Nanobody edits against a DUF6017 domain-containing protein

The nanobody covers a mostly helical surface of a DUF6017 domain-containing protein from Eubacteriales. That surface joins the target's N-terminal stretch to a helix from the middle of its chain, and it mixes nonpolar side chains with charged ones. All structures and binding outcomes here come from computer models and their evaluation, and none has been measured.

Target sequence: MDRIELTDAYREIIKENIEYDCMVSRYGKERLDETMELMLEVVLSKRPYIRIAGDDFPREVVKGRFLKINSGHLEYVFDCIDKNTTKVGNIKAYLMAALYNAPATMDSYYRAEVNHDLYGC

Starting nanobody: QVQLQESGGGLVQPGGSLRLSCAASGSITSLTIVGWYRQAPGKQREPVAISQDEDRKKYAEPVKGRFTISRDNAQNKVYLQMNSLKPEDTAVYYCWLDDLSTTEPSWGQGTQVTVSS

The two are predicted to dock like this:
Amino acid sequence: MDRIELTDAYREIIKENIEYDCMVSRYGKERLDETMELMLEVVLSKRPYIRIAGDDFPREVVKGRFLKINSGHLEYVFDCIDKNTTKVGNIKAYLMAALYNAPATMDSYYRAEVNHDLYGC
Amino acid sequence: QVQLQESGGGLVQPGGSLRLSCAASGSITSLTIVGWYRQAPGKQREPVAISQDEDRKKYAEPVKGRFTISRDNAQNKVYLQMNSLKPEDTAVYYCWLDDLSTTEPSWGQGTQVTVSS
């Protein structure tokens, strides 16, 4: 099996991790599919390093973080984007950076405040 | 590239059980995603079970509650426990693995499972 056949496997992995069926009713199919396909592009990358916010990171670090993204992480990222009134010149690069950092940022945030409030789905 | 060898297939009656094993020639680690695919005669390959790590597992709808994927990282083995087998489970079963630090997945040669009275 080559990388293309593995694409369907990783799409199903990502859909499970982010709880796609629940999230699609909340954020709409277009927005959620666009985000999921970006995540898939990262996870399937053949490059030994993947660029995030202008810096290069080892692929296993980036892929590993993207595969840990759950519905709570997406809710956090979408909330950040929706509250941002500043024009963003490269929305794809912005979204990649936000997704990459969400697990670490949210873990620190929740340790400082409250662990349980954001997981509705 | 890691070499994979499946075993444990065979002929079984409906309602029976089989345990498939997959021996890997290389390490299975926390960076390794493993799974099982199957291909029935005249059909496309379809996913059966995926294990992202020891905790996060996903199953195709037709096998949920009947099949269990597991791994033994210390022995570099992947398993598929198949219970309550049905004739529609008849297929060649392939294990696969993909290490996040590489770009090329590995596939086994397949093991035949036949469910027939």
């Amino acid at each position: 099996m080559d990388r293309i056949e593995l694409t369907d496997a990783y799409r199903e992995i990502i859909k499970e991790n982010i709880e796609y069926d629940c999230m699609v009713s909340r954020y709409g199919k277009e927005r959620l599919d666009e985000t999921m396909e970006l995540m898939l592009e990262v996870v399937l990358s053949k490059r030994p390093y993947i660029r995030i916010a202008g810096d290069d990171f080892p692929r296993e670090v980036v892929k590993g973080r993207f595969l840990k993204i759950n519905s709570g992480h997406l809710e956090y990222v979408f909330d950040c984007i929706d509250k941002n009134t500043t024009k963003v010149g490269n929305i794809k690069a912005y979204l990649m950076a936000a997704l990459y950092n969400a697990p670490a940022t949210m873990d620190s945030y929740y340790r400082a405040e409250v662990n349980h409030d954001l997981y509705g789905c | 590239q890691v070499q994979l060898q499946e075993s444990g297939g065979g002929l079984v009656q409906p309602g029976g059980s089989l345990r498939l094993s997959c021996a890997a020639s290389g390490s299975i680690t926390s960076l390794t995603i493993v799974g099982w695919y199957r291909q029935a005669p005249g059909k496309q390959r379809e996913p059966v079970a995926i294990s992202q790590d020891e905790d996060r597992k996903k199953y195709a709808e037709p096998v949920k509650g009947r099949f269990t994927i597991s791994r033994d990282n210390a022995q570099n083995k992947v398993y598929l426990q198949m219970n309550s087998l049905k004739p529609e489970d008849t297929a060649v079963y392939y294990c696969w693995l993909d290490d996040l630090s590489t770009t090329e997945p590995s596939w086994g040669q397949g093991t035949q499972v036949t469910v027939s009275s």

Residues are numbered sequentially along each chain, without an antibody numbering scheme. Every edit is in the nanobody, and each variant is compared with the parent sequence, meaning the best design up to that point.

1. What is the expected binding outcome of Trp96→Tyr? Result: Probably greatly diminished binding. In the parent sequence, this CDR3 tryptophan rests against the target's Leu6 and Ala9. The variant cannot be placed reliably on the target, so its contacts are unknown. Tyrosine's smaller, more polar ring may cover this nonpolar patch poorly. Trp96 stays.

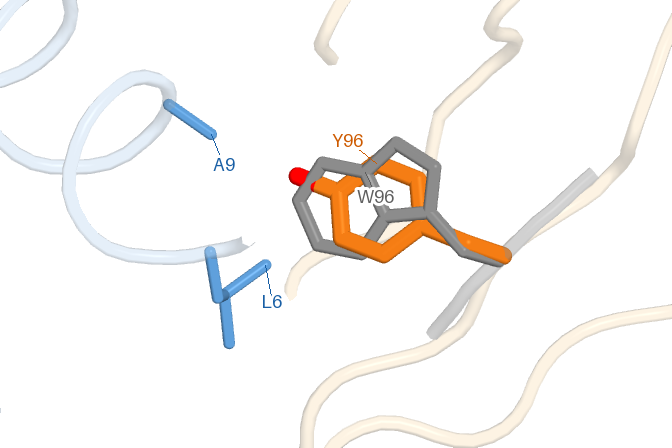
Trp96→Tyr overlaid on the parent's pose near target Leu6 and Ala9, with the old side chain gray, the new one orange and target residues blue. In every panel, a dashed line is a polar contact in that particular model; the text goes by what most predictions agree on, which may be fewer bonds.

2. Is the Asp98→Met variant predicted to bind more strongly or more weakly? Result: Far more weakly. Asp98, in CDR3, touches the target's Leu6 and Tyr10 and forms a hydrogen bond with the tyrosine. Modelling finds no dependable binding position for the variant. Methionine is a poor substitute for a carboxylate as a hydrogen-bond partner, which could explain the loss. Asp98 stays.

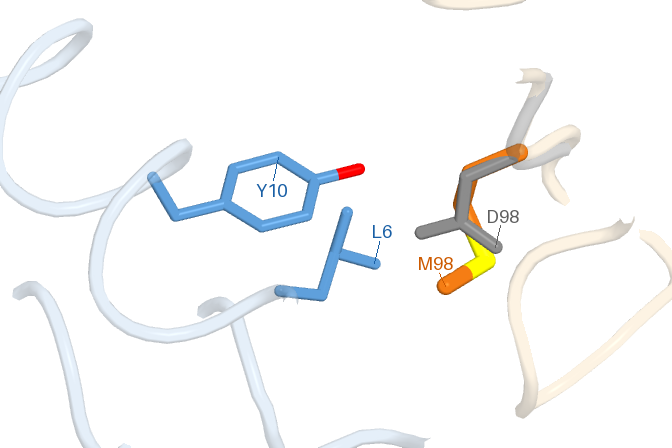
Asp98→Met overlaid on the parent's pose, with target Leu6 and Tyr10.

3. Might Ser101→Tyr make the nanobody a weaker binder? Result: Yes, a weaker binder by prediction. This CDR3 serine lies against the target's Glu60 and makes a backbone hydrogen bond to Arg59. Tyrosine keeps the Glu60 contact but loses the bond, perhaps because its bulk shifts the loop. Elsewhere, the nanobody's Asp98 gains a salt bridge to target Lys63, while its Leu31 and Thr103 lose contacts. The edit is dropped.

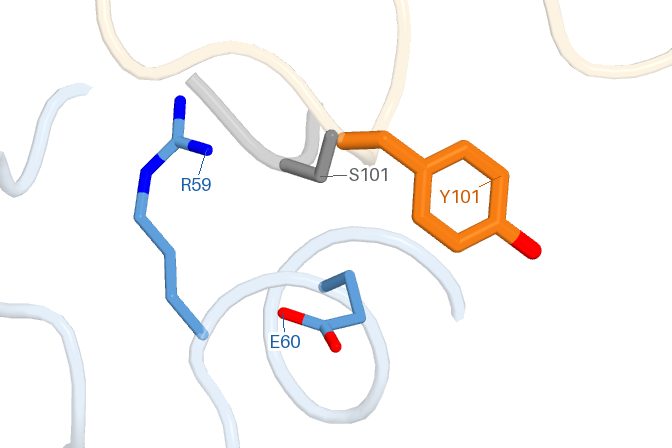
Ser101→Tyr beside target Arg59 and Glu60.

4. Does Leu100→Tyr hurt binding? Result: Yes, it is predicted to hurt. Leu100, in CDR3, nestles against the target's Glu60, Lys63 and Leu67. Tyrosine keeps these partners and adds Gly64, but the neighbouring nanobody residue Ser101 loses its hold on target Arg59 and Glu60. In this parent, the ring seems to fit at the expense of the surrounding loop. Leu100 stays.

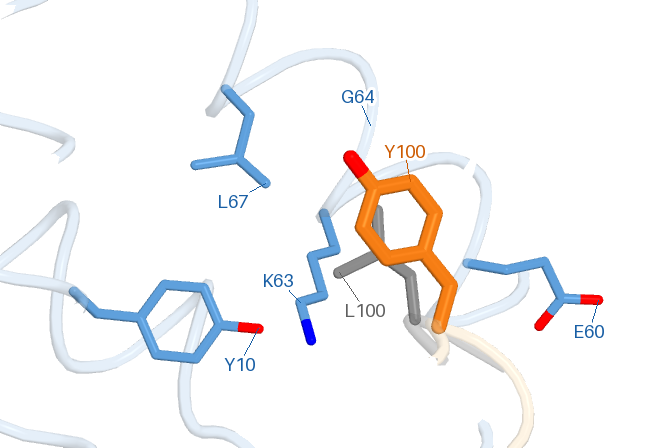
Leu100→Tyr with target Tyr10, Glu60, Lys63, Gly64 and Leu67.

5. What binding outcome is expected from Pro105→Gly? Result: Probably much diminished binding. Pro105, late in CDR3, sits against the target's Leu6. With glycine, no trustworthy complex emerges. The edit removes a nonpolar ring and frees a constrained backbone, and either change could unsettle the loop. Pro105 stays.

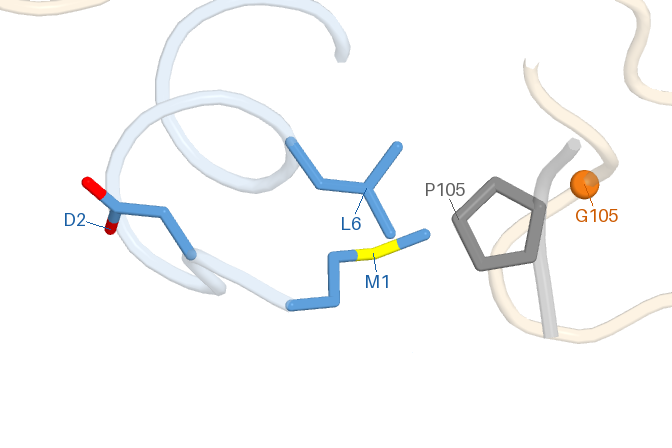
Pro105→Gly near target Met1, Asp2 and Leu6.

6. Stronger or weaker: which describes the predicted binding of Ile33→Val? Result: Stronger. This CDR1 position touches the target's Tyr10 with either side chain, and the nanobody's Thr103 loses its contact with target Lys46, so the contacts do not explain the gain. Valine keeps isoleucine's branched, nonpolar character with one carbon fewer and may simply fit more comfortably. Val33 enters the parent sequence.

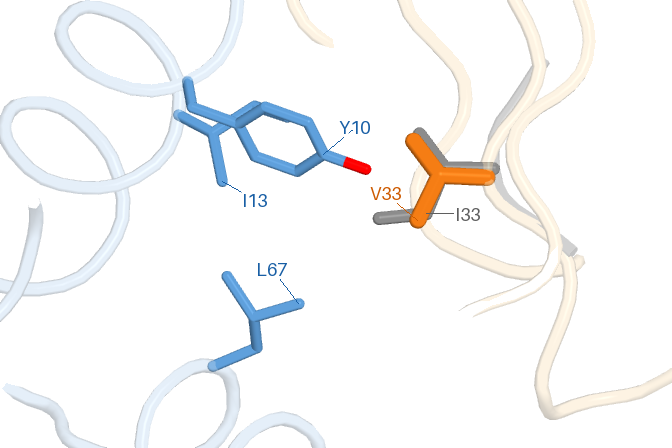
Ile33→Val with target Tyr10, Ile13 and Leu67.

7. Would Leu100→Ile make this a weaker binder? Result: Yes, it is modelled as weaker. Isoleucine still meets the target's Glu60 and Lys63 and adds a backbone hydrogen bond to Arg59, but it no longer reaches Leu67. The nanobody's Trp96 also trades target Leu6 for Met1. Although the two isomers are equally large, branching nearer the backbone appears to suit this site less well. Leu100 stays.

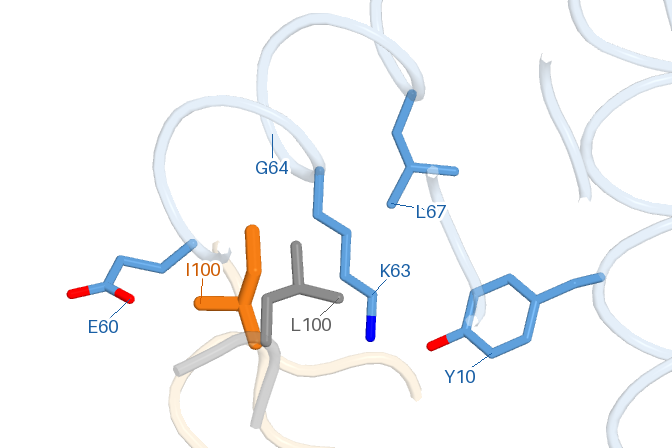
Leu100→Ile with target Tyr10, Glu60, Lys63, Gly64 and Leu67.

8. Does Val33→Tyr harm binding? Result: Yes, the predicted harm is severe. Valine leans against the target's Tyr10, whereas the tyrosine variant has no reliable modelled position. Valine outperforms isoleucine here and tyrosine does far worse than valine, which suggests that room is limited. Val33 stays.

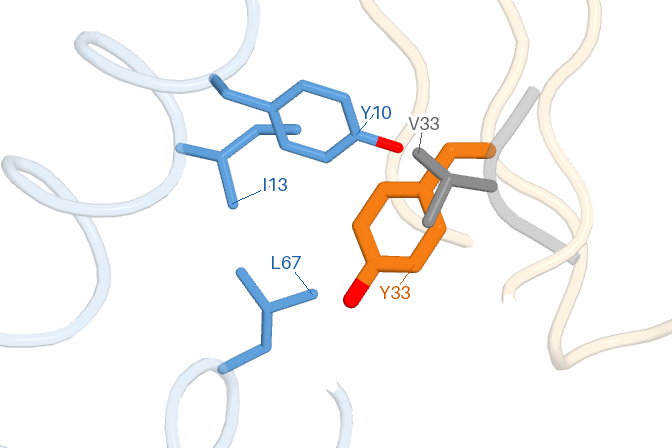
Val33→Tyr with target Tyr10, Ile13 and Leu67.

9. What is the expected outcome of Ser101→Tyr now that the parent carries Val33? Result: Probably diminished binding. Once more, tyrosine keeps the contact with target Glu60 and forfeits the backbone hydrogen bond to Arg59. The nanobody's Thr103 also loses its bond to that arginine, and its Leu100 leaves target Leu67. A small residue seems to let this part of CDR3 settle, so Ser101 stays.

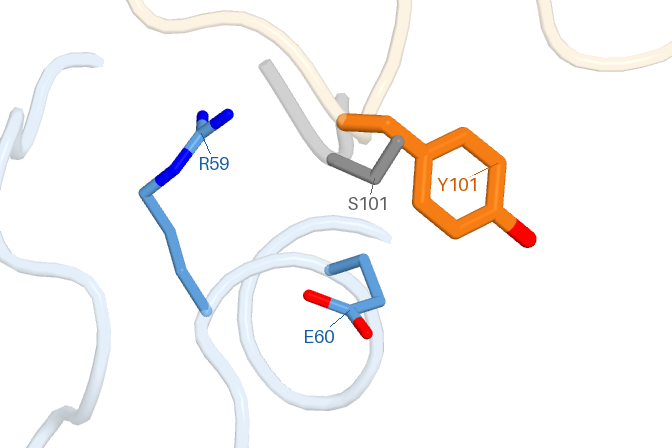
Ser101→Tyr in the Val33 background, beside target Arg59 and Glu60.

10. Is predicted binding stronger or weaker with Thr103→Arg? Result: Weaker. In the current parent, this CDR3 threonine hydrogen-bonds to the target's Arg59 and, through its backbone, to Arg3. Arginine keeps only the backbone bond, and the nanobody's Leu100 and Ser101 slip off target Glu60, though some new contacts form nearby. A long positive side chain is plausibly unwelcome among the target's Arg3, Lys46 and Arg59. Thr103 stays.

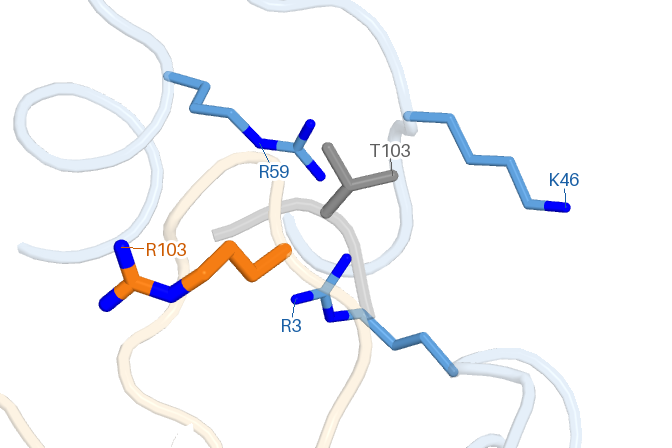
Thr103→Arg with target Arg3, Lys46 and Arg59.

11. Could Arg56→Tyr leave the nanobody a weaker binder? Result: Yes, a far weaker one in the model. Arg56, in CDR2, donates a hydrogen bond to the backbone of the target's Leu67. Tyrosine lies against Ile13 and Glu16 instead. Farther away, the nanobody's Trp96 leaves target Leu6, and its Asp98 loses a salt bridge to target Arg3. The arginine's long reach may help hold the whole interface in register. Arg56 stays.

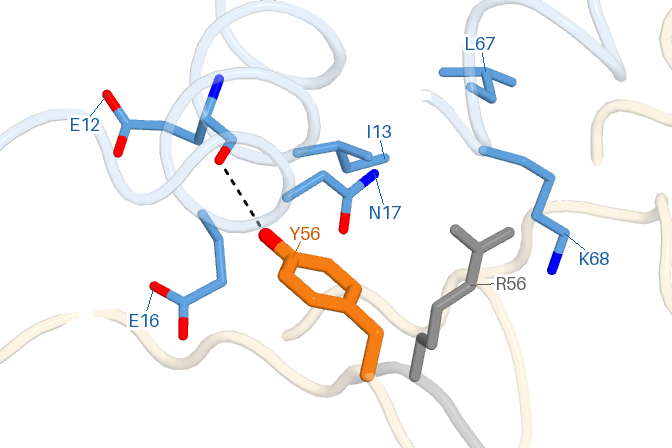
Arg56→Tyr with target Glu12, Ile13, Glu16, Asn17, Leu67 and Lys68.

12. Does Glu104→Asp hurt binding? Result: No, predicted binding is essentially unchanged. Both acids at this CDR3 position form a salt bridge with the target's Lys46, and both sit near the like charge of its Asp2. The shorter aspartate loses a hydrogen bond to the backbone of target Arg3, while the nanobody's Thr103 regains contact with Lys46. Charge may matter more here than length. With no clear gain, Glu104 stays.

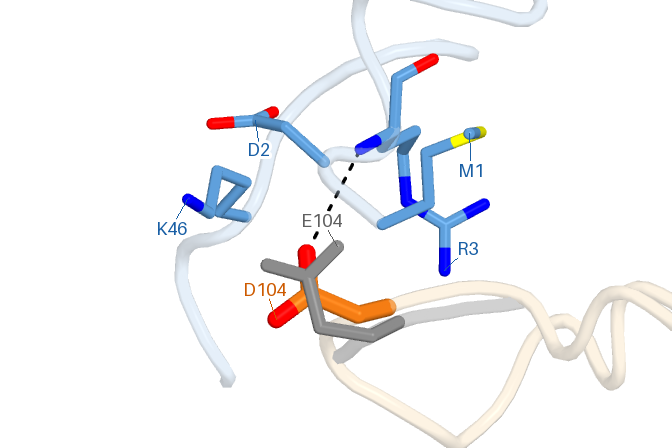
Glu104→Asp with target Met1, Asp2, Arg3 and Lys46.

13. What is Leu100→Arg expected to do to binding? Result: Probably diminish it sharply. Arginine touches the target's Glu60, Lys63 and Gly64 but gives up Leu67, and it forms no salt bridge with Glu60. The nanobody's Asp98 also abandons target Arg3 and Leu6 and pairs with Lys63. Losing a nonpolar contact while placing a positive charge beside that lysine is a likely cause. Leu100 stays.

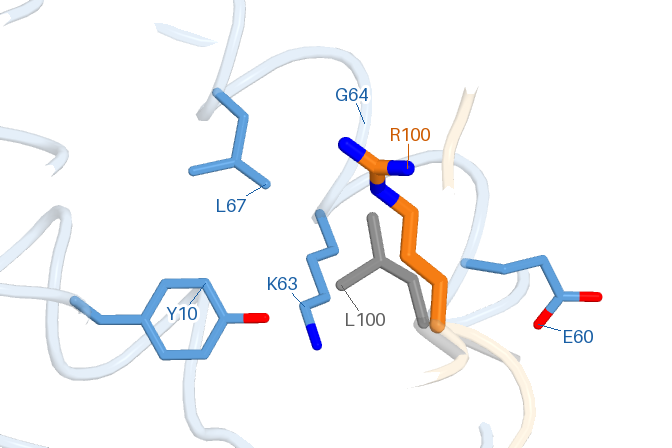
Leu100→Arg with target Tyr10, Glu60, Lys63, Gly64 and Leu67.

14. Which word fits the Thr102→Glu variant's predicted binding, stronger or weaker? Result: Stronger. This CDR3 residue keeps its backbone hydrogen bond to the target's Arg3, and the nanobody's Thr103 picks up contact with target Lys46. The glutamate shows no salt bridge of its own, so direct contacts explain little. Its negative charge may complement the target's nearby Arg3 and Arg59 from a distance. Glu102 joins Val33 in the parent sequence.

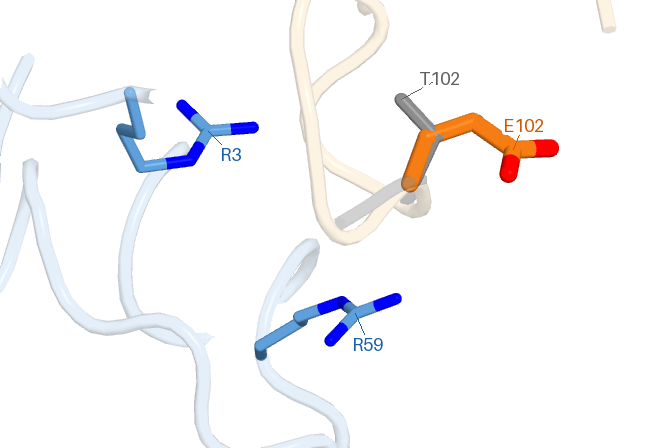
Thr102→Glu with target Arg3 and Arg59.

15. Might Lys58→Thr make this a weaker binder? Result: Not weaker; it is predicted to be stronger. Lys58, in CDR2, forms salt bridges with the target's Glu12 and Glu16. Threonine still touches both but cannot pair with their charges. The nanobody's framework residue Pro47 gains contact with target Ala9, while its Gln52 loses a hydrogen bond to the backbone of target Leu67. Salt bridges can be worth little when they compete with water, and the shorter side chain may allow closer seating. Thr58 is carried forward.

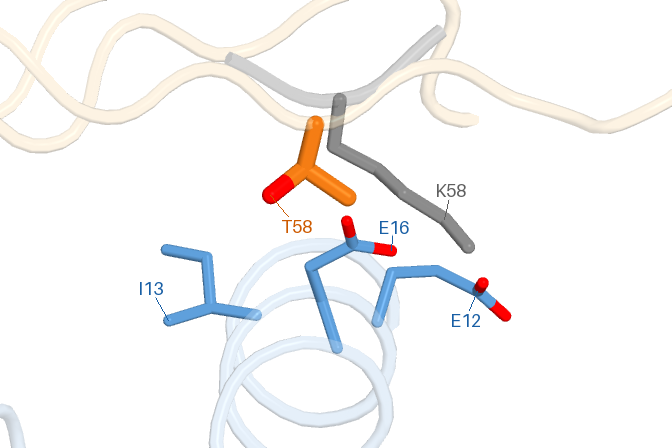
Lys58→Thr with target Glu12, Ile13 and Glu16.

16. Does Leu100→Tyr hurt a parent carrying Val33 + Glu102 + Thr58? Result: No, computed binding is about the same. As before, tyrosine keeps the target's Glu60, Lys63 and Leu67 and adds Gly64. This time the nanobody's Ser101 retains its backbone bond to target Arg59, and its Glu102 gains one as its Thr103 lets go. The loop may accommodate the ring better in this background, but nothing is clearly gained, and Leu100 stays.

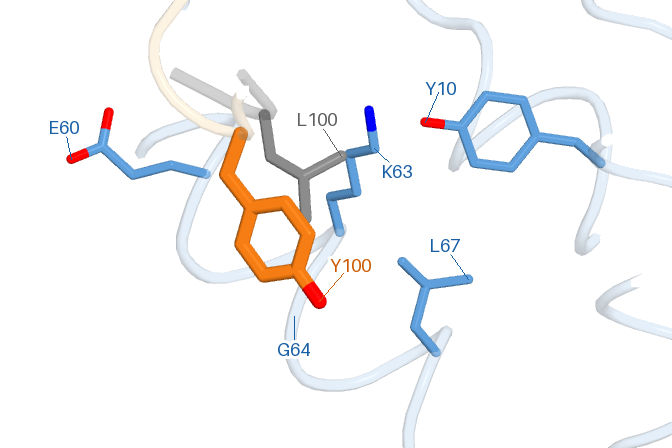
Leu100→Tyr in the updated parent, with target Tyr10, Glu60, Lys63, Gly64 and Leu67.

17. What is the expected binding outcome of Pro105→Ile? Result: Probably diminished binding. Proline now touches the target's Asp2, Arg3 and Leu6, and isoleucine keeps only the latter two. The nanobody's Thr103 loses its links to target Arg3, Lys46 and Arg59. Together with the glycine variant, this suggests that proline shapes the loop in a way nonpolar bulk alone cannot. Pro105 stays.

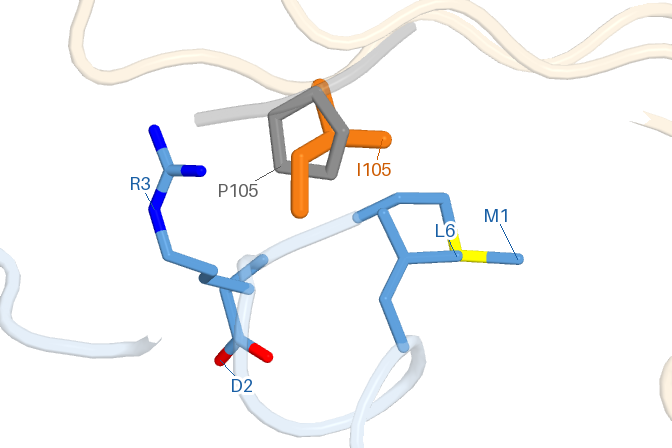
Pro105→Ile with target Met1, Asp2, Arg3 and Leu6.

18. Should Leu100→Pro bind more strongly or more weakly? Result: More weakly, by prediction. Proline keeps the target's Glu60 but reaches neither Lys63 nor Leu67, and the nanobody's Ser101 loses target Arg59 and Glu60. The ring is probably too short and restrictive for this spot. A salt bridge from the nanobody's Asp98 to target Lys63 appears, as in every other replacement of Leu100, without a net benefit. Leu100 stays.

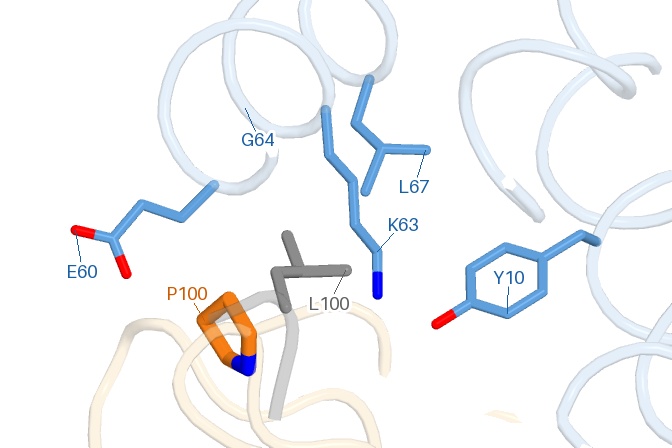
Leu100→Pro with target Tyr10, Glu60, Lys63, Gly64 and Leu67.

The best design overall carries Ile33→Val + Lys58→Thr + Thr102→Glu. It is predicted to bind far better than the starting nanobody, and its interface is modelled with confidence.

Final nanobody: QVQLQESGGGLVQPGGSLRLSCAASGSITSLTVVGWYRQAPGKQREPVAISQDEDRKTYAEPVKGRFTISRDNAQNKVYLQMNSLKPEDTAVYYCWLDDLSETEPSWGQGTQVTVSS

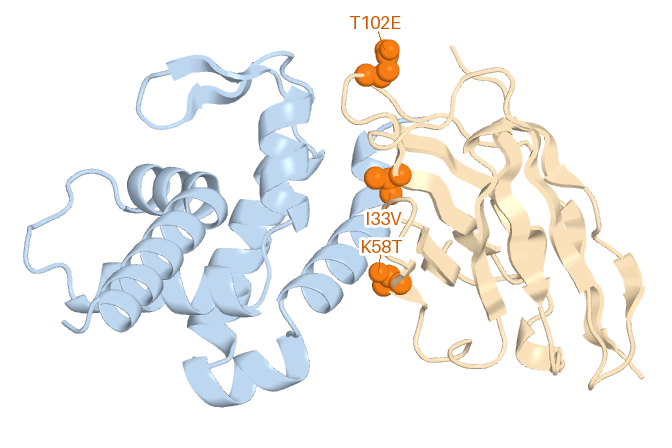
The whole final complex, with the target pale blue, the nanobody pale orange and the side chains that differ from the start as orange spheres.

What does this target want from a binder? Along its N-terminal helix, the predictions favor well-fitted nonpolar side chains: the nanobody's Trp96 over target Leu6 and Ala9, and a compact Val33 against target Tyr10, with Asp98 bonding to that tyrosine and to Arg3. At target Leu67, they favor the reach of the nanobody's Leu100 and a backbone-directed hydrogen bond from its Arg56. Tyrosine at position 100 at best matches leucine.

Around the target's Arg3, Lys46 and Arg59, the predictions favor small polar residues at nanobody positions 101 and 103, acids at 102 and 104, and proline at 105. Opposite target Glu12 and Glu16, they prefer threonine to lysine at nanobody position 58, despite the lost salt bridges. They argue against tyrosine at 33, 56, 96 or 101, positive charge at 100 or 103, and any extra contact that comes at the cost of CDR3's existing fit.